# Fitting a nanobody to a Brenneria immunity protein

A surface that mixes exposed hydrophobic side chains with acidic and polar groups poses a double problem: a binder has to cover the greasy parts without stripping water from polar groups that it cannot pair. The target here, a contact-dependent growth inhibition system immunity protein from Brenneria, presented such a surface across its helices and adjoining loops.

Target sequence: MFSRLIPLWAKSNKQKYSSVKTLIGVFFGPDYDIFGQDINEIMINYTSTVNDASRAILRDQLNALLDIQDDAELDSIMSELAENQFRPEPWGETWRSYLSKIKNYLV

Starting nanobody: QVQLQESGGGLVQAGGSLRLSCAASGNTSDIFAMGWYRQAPGKEREFVAGIIIIRIRYADSVKGRFTISRDNAKNTVYLQMNSLKPEDTAVYYCAAIELKDLPFYWGQGTQVTVSS

The two are predicted to dock like this:
């Protein structure tokens, strides 16, 4: 029973960015059409569905990802979180531009 | 922890109507979206209609012919399918999404066959 002794630096990417992983896996997952046809519609549904606390957690995780200056490092992390089920390129985005767009819906 | 039971499928002639039902049971208090997808043989599953707490959405191919509705007291969603075409032939799946952890739940599907 030592999980509460695990420092933040020991967390996996899936633990550090769990809200981002959930957004990508559910709202942008293979059955995303129920939420909308584009990033704008999907994010409007996301923000109207989740509470202020959940939005704040997601914003913090997006900020942490966007603070990563090395695009190759960001791409590696995002590829792990997406588990090959979502790619930003078919949507006309890079990972950085996609994350920046998502962040703009979170106030 | 959510179970979905579809009913109302069957064989119908083109131009006819069917009404599908999907009853949700189990821990249903956190369901915020319910809807219908369909899958024809050899094709990928495609969205048909959905209810999210603030809006209703339809696939373009069914607008004006299909109507989705929900009875919140029964945790049941309905799909009224009118002016059916052979192209509507598919297994129809009910879907529900829970707010907490956001898992998709799926029913077992109900066959709709539209004969020409």
């Amino acid at each position: 029973m030592f999980s509460r002794l695990i420092p933040l630096w020991a967390k996996s990417n899936k633990q550090k960015y769990s809200s981002v992983k959930t957004l990508i896996g559910v709202f942008f997952g293979p059955d995303y059409d129920i939420f909308g046809q584009d990033i704008n519609e999907i994010m409007i549904n996301y923000t109207s569905t989740v509470n202020d606390a959940s939005r704040a957690i997601l914003r913090d995780q997006l900020n942490a990802l966007l603070d990563i200056q090395d695009d190759a490092e960001l791409d590696s992390i995002m590829s792990e979180l997406a588990e090959n089920q979502f790619r930003p390129e078919p949507w006309g985005e890079t990972w950085r531009s996609y994350l920046s767009k998502i962040k703009n819906y979170l106030v | 922890q959510v179970q979905l039971q579809e009913s109302g499928g069957g064989l119908v002639q083109a131009g006819g109507s069917l009404r599908l039902s999907c009853a949700a049971s189990g821990n249903t208090s956190d369901i915020f979206a319910m809807g219908w997808y369909r899958q024809a043989p050899g094709k990928e599953r495609e969205f048909v209609a959905g209810i999210i707490i603030i809006r209703i959405r339809y696939a373009d191919s069914v607008k004006g012919r299909f109507t989705i509705s929900r009875d919140n007291a029964k945790n049941t969603v309905y799909l009224q399918m009118n002016s059916l075409k052979p192209e509507d032939t598919a297994v129809y799946y009910c879907a529900a999404i829970e707010l907490k952890d956001l898992p998709f739940y799926w029913g077992q599907g109900t066959q709709v066959t539209v004969s020409s």

Residues were numbered sequentially along each chain, rather than by an antibody convention. All structures and binding effects were predicted by computation, and none was measured in an experiment.

In the starting model, target I34 lay against binder F47, I52, I97 and F104, while target D31 formed a salt bridge with binder R45. Binder Y37 and R57 made hydrogen bonds to the target backbone nearby, and binder F32 and L99 rested against target T49. Each mutant was made from, and compared with, the best design so far, called the incumbent.

## I to H at position 53

The mutation I to H at position 53, in CDR2, was predicted to be helpful, and the mutant became the incumbent. The isoleucine had only grazed target S48, whereas the histidine formed a hydrogen bond to target T49. A polar ring probably suited these two hydroxyl-bearing residues better than a hydrocarbon did.

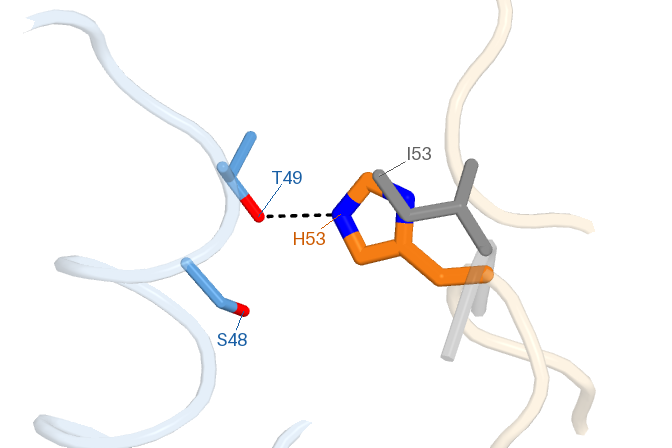
I to H at position 53 beside target S48 and T49, with the old side chain in gray, the new one in orange and target residues in blue. Here and below, any dashes link polar atoms that lie close in one sampled model; the description keeps to bonds found in a majority of the models.

## I to V at positions 52 and 97, F to W at position 104

A mutant combining I to V at positions 52 and 97 with F to W at position 104 was expected to be a stronger binder, and all three mutations were kept. Binder V52 preserved the contacts with target I34, F35 and N45, while V97 gave up close packing against target I34 and F35. In CDR3, W104 covered target D31, I34 and F35 as the phenylalanine had, and added a hydrogen bond to the backbone of target V26. Elsewhere, binder R57 gained a salt bridge to target E41.

Tryptophan offers a ring NH that phenylalanine lacks, which may have helped, but its effect was not separated from that of the valines.

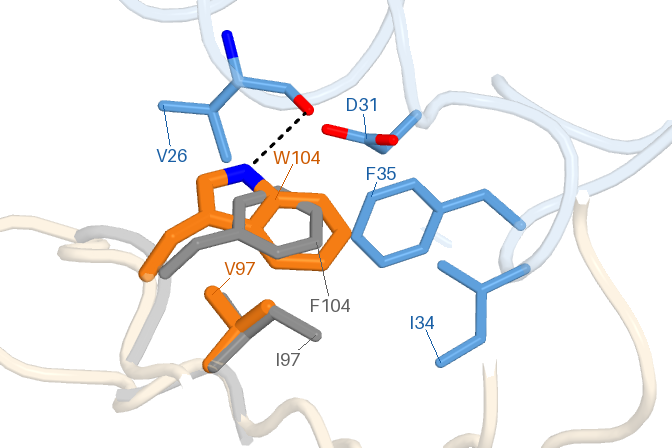
F to W at position 104 and I to V at position 97, with target V26, D31, I34 and F35.

## R to K at position 55, L to F at position 99

Together, R to K at position 55 and L to F at position 99 were predicted to be very harmful. Binder R55 had hydrogen-bonded to target N45 and S48, but the shorter lysine found no lasting partner. The phenylalanine only brushed target T49, where the leucine had packed, and the bridge from binder R57 to target E41 disappeared. Even substitutions that preserved charge or hydrophobicity apparently failed to preserve fit.

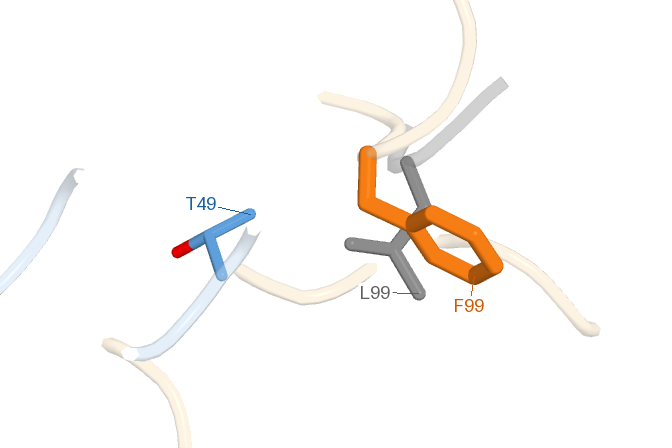
L to F at position 99, next to target T49.

## G to K at position 35, G to T at position 50

With G to K at position 35 and G to T at position 50, the nanobody was expected to be a much weaker binder. Both glycines had lain in light contact with target I34. Their replacements engaged target D31 instead, the lysine through a salt bridge and the threonine through a hydrogen bond. The binder shifted, however, and its Y37 lost the hydrogen bonds to the backbone of target D31 and I34. The added bulk probably cost more in fit than the new bonds repaid.

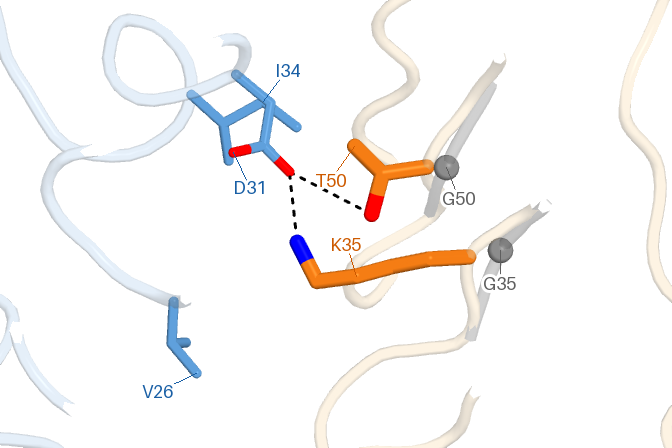
G to T at position 50 and G to K at position 35 near target V26, D31 and I34, with the old binder superimposed on the new pose.

## L to R at position 99, L to M at position 102, W to F at position 104

Three CDR3 mutations, L to R at position 99, L to M at position 102 and W to F at position 104, were jointly predicted to be severely harmful. In the incumbent, binder L99 had met target T49, and L102 had covered target T22, V26 and F27. The mutant could not be placed reliably, so its contacts were unknown. Removing the tryptophan's hydrogen bond donor was one plausible cause.

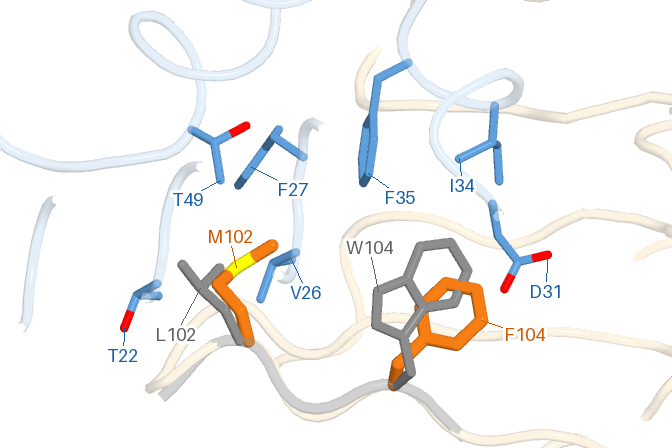
L to M at position 102 and W to F at position 104, overlaid on the incumbent's pose near target T22, V26, F27, D31, I34 and F35.

## R to Q at position 55, E to S at position 98

A stronger binder was expected from R to Q at position 55 with E to S at position 98, and this mutant took over as incumbent. The contacts did not explain the gain. The glutamine traded arginine's hydrogen bonds to target N45 and S48 for a faint touch on N45, and neither residue at binder position 98 held a steady contact.

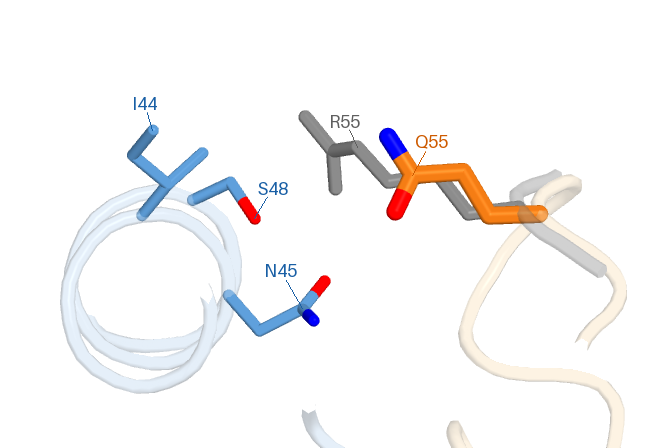
R to Q at position 55, with target I44, N45 and S48.

## G to F at position 35, R to Q at position 57

Pairing G to F at position 35 with R to Q at position 57 was predicted to be highly harmful, and no dependable binding arrangement emerged. Binder R57 had bonded to the backbone of target D33 and lain against target G36. Glutamine may have been too short to do the same, or the new ring may have crowded target I34.

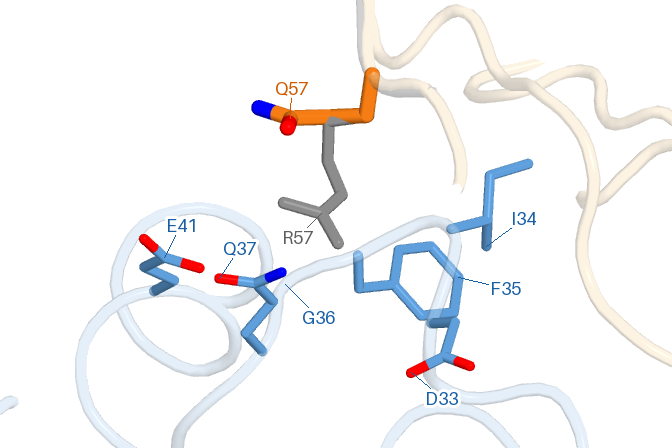
R to Q at position 57, overlaid on the incumbent's pose near target D33, G36 and E41.

## G to V at position 50

On its own, G to V at position 50 was expected to give a far weaker binder. The glycine had just reached target I34, and with valine the model settled on no trustworthy pose. This suggested that the absence of a side chain left space that the target needed.

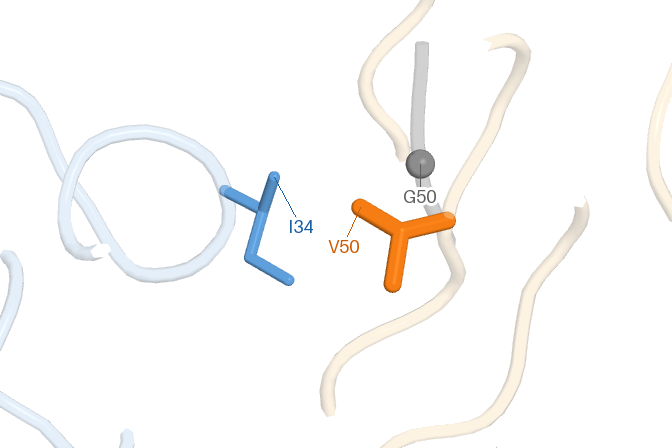
G to V at position 50, beside target I34.

## G to W at position 50

The mutation G to W at position 50 was also predicted to be very harmful. Tryptophan offered much more hydrophobic surface for target I34, yet the complex again could not be modelled with confidence, consistent with a lack of room.

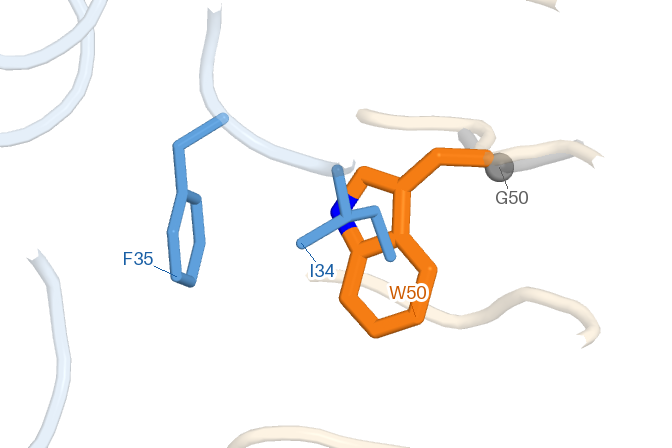
G to W at position 50, overlaid on the incumbent's pose beside target I34 and F35.

## F to Q at position 32

The CDR1 mutant with F to Q at position 32 was expected to be a weaker binder. The phenylalanine had spanned target F27, F35 and T49, whereas glutamine retained only T49. Binder H53 and Q55 gained hydrogen bonds to the target S48 backbone and N45, respectively, but binder W104 lost its bond to target V26. The polar gains apparently did not cover that loss and the missing aromatic packing.

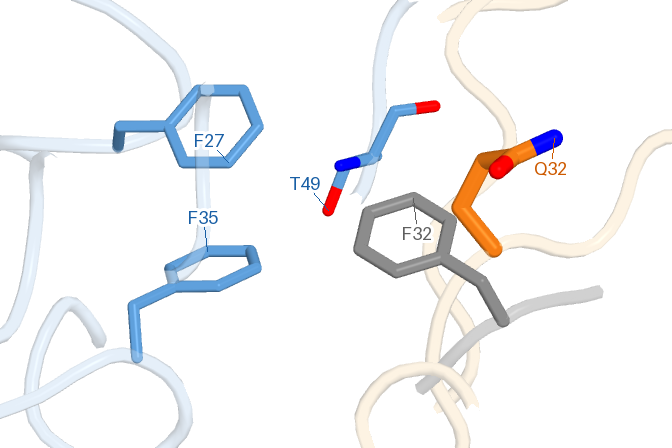
F to Q at position 32, with target F27, F35 and T49.

## F to A at position 32, V to T at position 52

The combination of F to A at position 32 and V to T at position 52 was predicted to be harmless but no improvement, so the incumbent stayed. Alanine surrendered the packing against target F27 and F35, and binder H53 lost its bond to target T49. In exchange, the threonine hydrogen-bonded to target N45, binder A33 settled against target I34 and F35, and binder I54 reached target I44. These gains may have offset the loss of the ring.

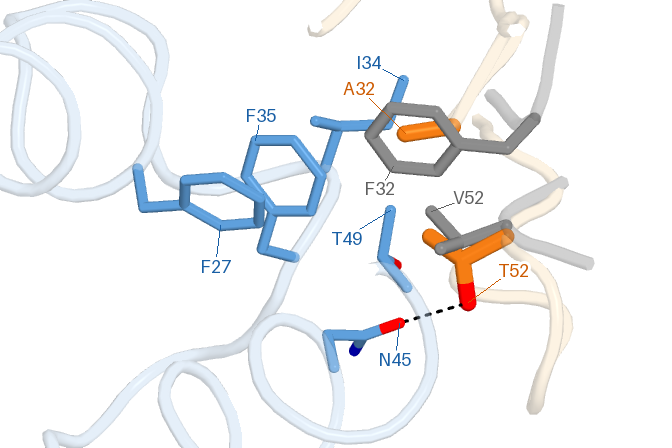
V to T at position 52 and F to A at position 32, with target F27, I34, F35, N45 and T49.

## I to D at position 54, L to E at position 99, K to D at position 100

A much weaker binder was expected from I to D at position 54, L to E at position 99 and K to D at position 100. Of the old residues, only L99 had held a steady contact, with target T49, and the mutant had no reliable pose. Adding three carboxylates and removing a positive charge may have caused repulsion from an already acidic site.

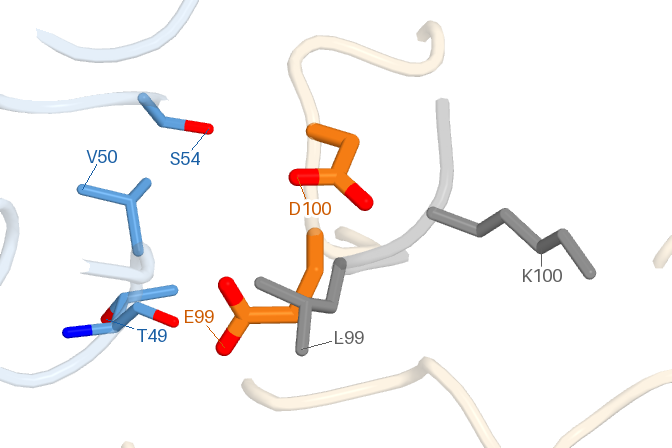
L to E at position 99 and K to D at position 100, overlaid on the incumbent's pose near target T49, V50 and S54.

## G to S at position 50

Changing G to S at position 50 was predicted to be harmful, though less so than valine or tryptophan. Serine pressed against target I34, which glycine had only skimmed, and hydrogen-bonded to its backbone. Meanwhile binder V52 lost contact with that isoleucine, and binder W104 lost its bond to target V26. Even a small side chain seemed to disturb the surrounding fit.

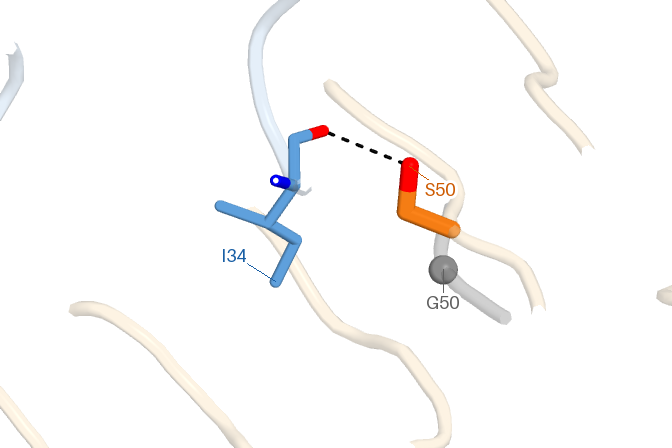
G to S at position 50, beside target I34.

## I to D at position 54, L to M at position 102

The mutant carrying I to D at position 54 and L to M at position 102 was expected to be a stronger binder, and it replaced the incumbent. Position 54 had no stable target contact before or after. Binder L102 had by this stage lost its original contacts, and methionine restored the packing against target T22, V26 and F27. Its longer, flexible chain plausibly reached this largely hydrophobic patch more easily, although a contribution from the aspartate could not be excluded.

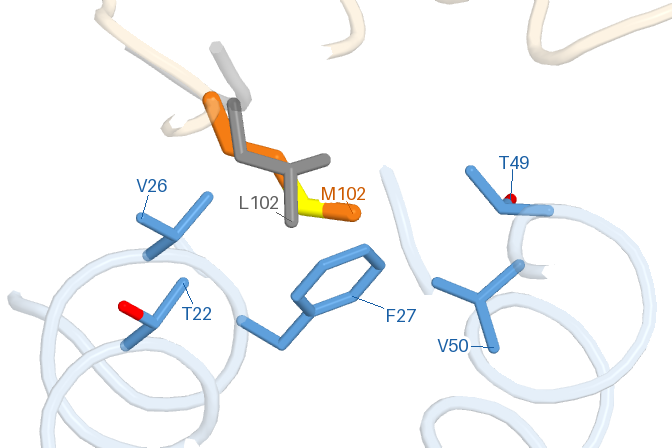
L to M at position 102, with target T22, V26, F27, T49 and V50.

## F to A at position 32, A to G at position 33

Combining F to A at position 32 with A to G at position 33 was predicted to be strongly harmful. The ring's packing against target F27 and F35 vanished, as did the light contact of binder A33 with target I34 and F35. Binder Y37 and H53 also lost hydrogen bonds to target I34 and T49, respectively. When alanine at position 32 had been tolerated, binder A33 and T52 had supplied new contacts, and this mutant probably suffered for lacking both.

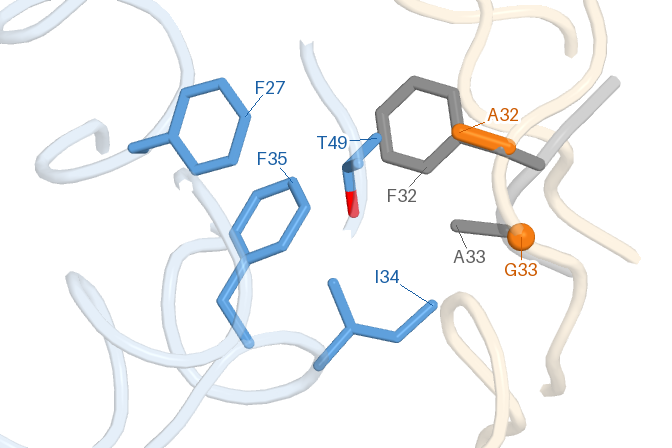
F to A at position 32 and A to G at position 33, with target F27, I34, F35 and T49.

## Q to R at position 55, L to R at position 99, P to K at position 103

As a group, Q to R at position 55, L to R at position 99 and P to K at position 103 were predicted to be helpful and were adopted. The restored R55 hydrogen-bonded to target N45, where glutamine had held no steady contact. Binder R99 replaced leucine's packing against target T49 with a bond to its backbone, while position 103 still lacked a partner. Binder H53 and W104 gained packing against target S48 and V26, respectively, although binder R57 lost its bridge to target E41.

Long hydrogen bond donors may have suited this polar edge, and the added positive charge may have complemented the target's acids. Both R99 and M102 had appeared earlier in a mutant predicted to be far weaker, a reminder that a combination's result need not apply to each member.

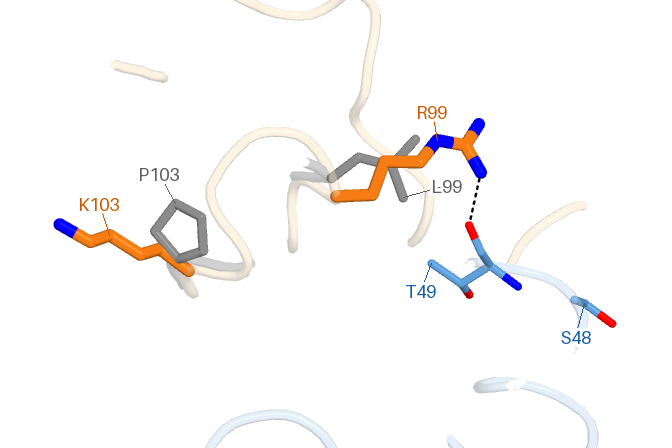
L to R at position 99 and P to K at position 103, with target S48 and T49.

## The final design and what the predictions favored

This last incumbent was the best design overall and was expected to be a much stronger binder than the starting nanobody. It differed from the start by V52, H53, D54, V97, S98, R99, M102, K103 and W104, and its interface was modelled with confidence.

Final sequence: QVQLQESGGGLVQAGGSLRLSCAASGNTSDIFAMGWYRQAPGKEREFVAGIVHDRIRYADSVKGRFTISRDNAKNTVYLQMNSLKPEDTAVYYCAAVSRKDMKWYWGQGTQVTVSS

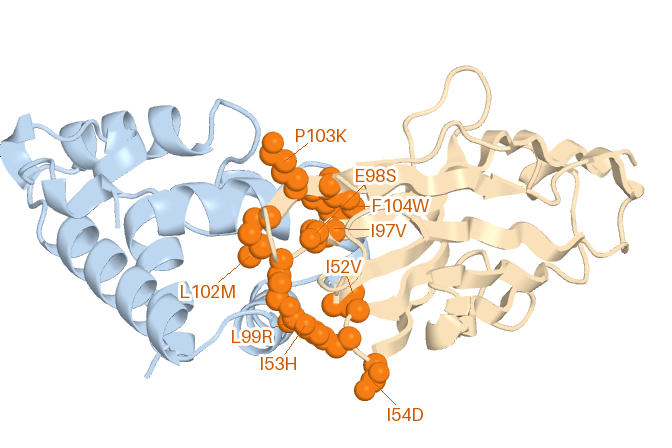
The whole final complex, with the target in pale blue, the binder in pale orange and side chains that differ from the start as orange spheres.

The predictions favored a hydrophobic surround for target I34 and F35, supplied by binder F32, F47, V52 and W104, with the tryptophan also bonding to the target V26 backbone and a flexible M102 reaching target T22 and F27. Binder Y37, R45 and W106 held target D31 through a backbone hydrogen bond, a salt bridge and aromatic packing, while binder R57 bonded to the target D33 backbone. Along the polar edge formed by target N45, S48 and T49, the best design placed hydrogen-bonding side chains at binder positions 53, 55 and 99, though only the histidine was tested alone.

The predictions disfavored adding several acidic residues at once, or removing the binder's F32 ring without compensating contacts. Large side chains at binder position 35 also fared badly, although they always came with another mutation. The clearest preference was for glycine at binder position 50, where this target appeared to need room for its I34 more than another contact.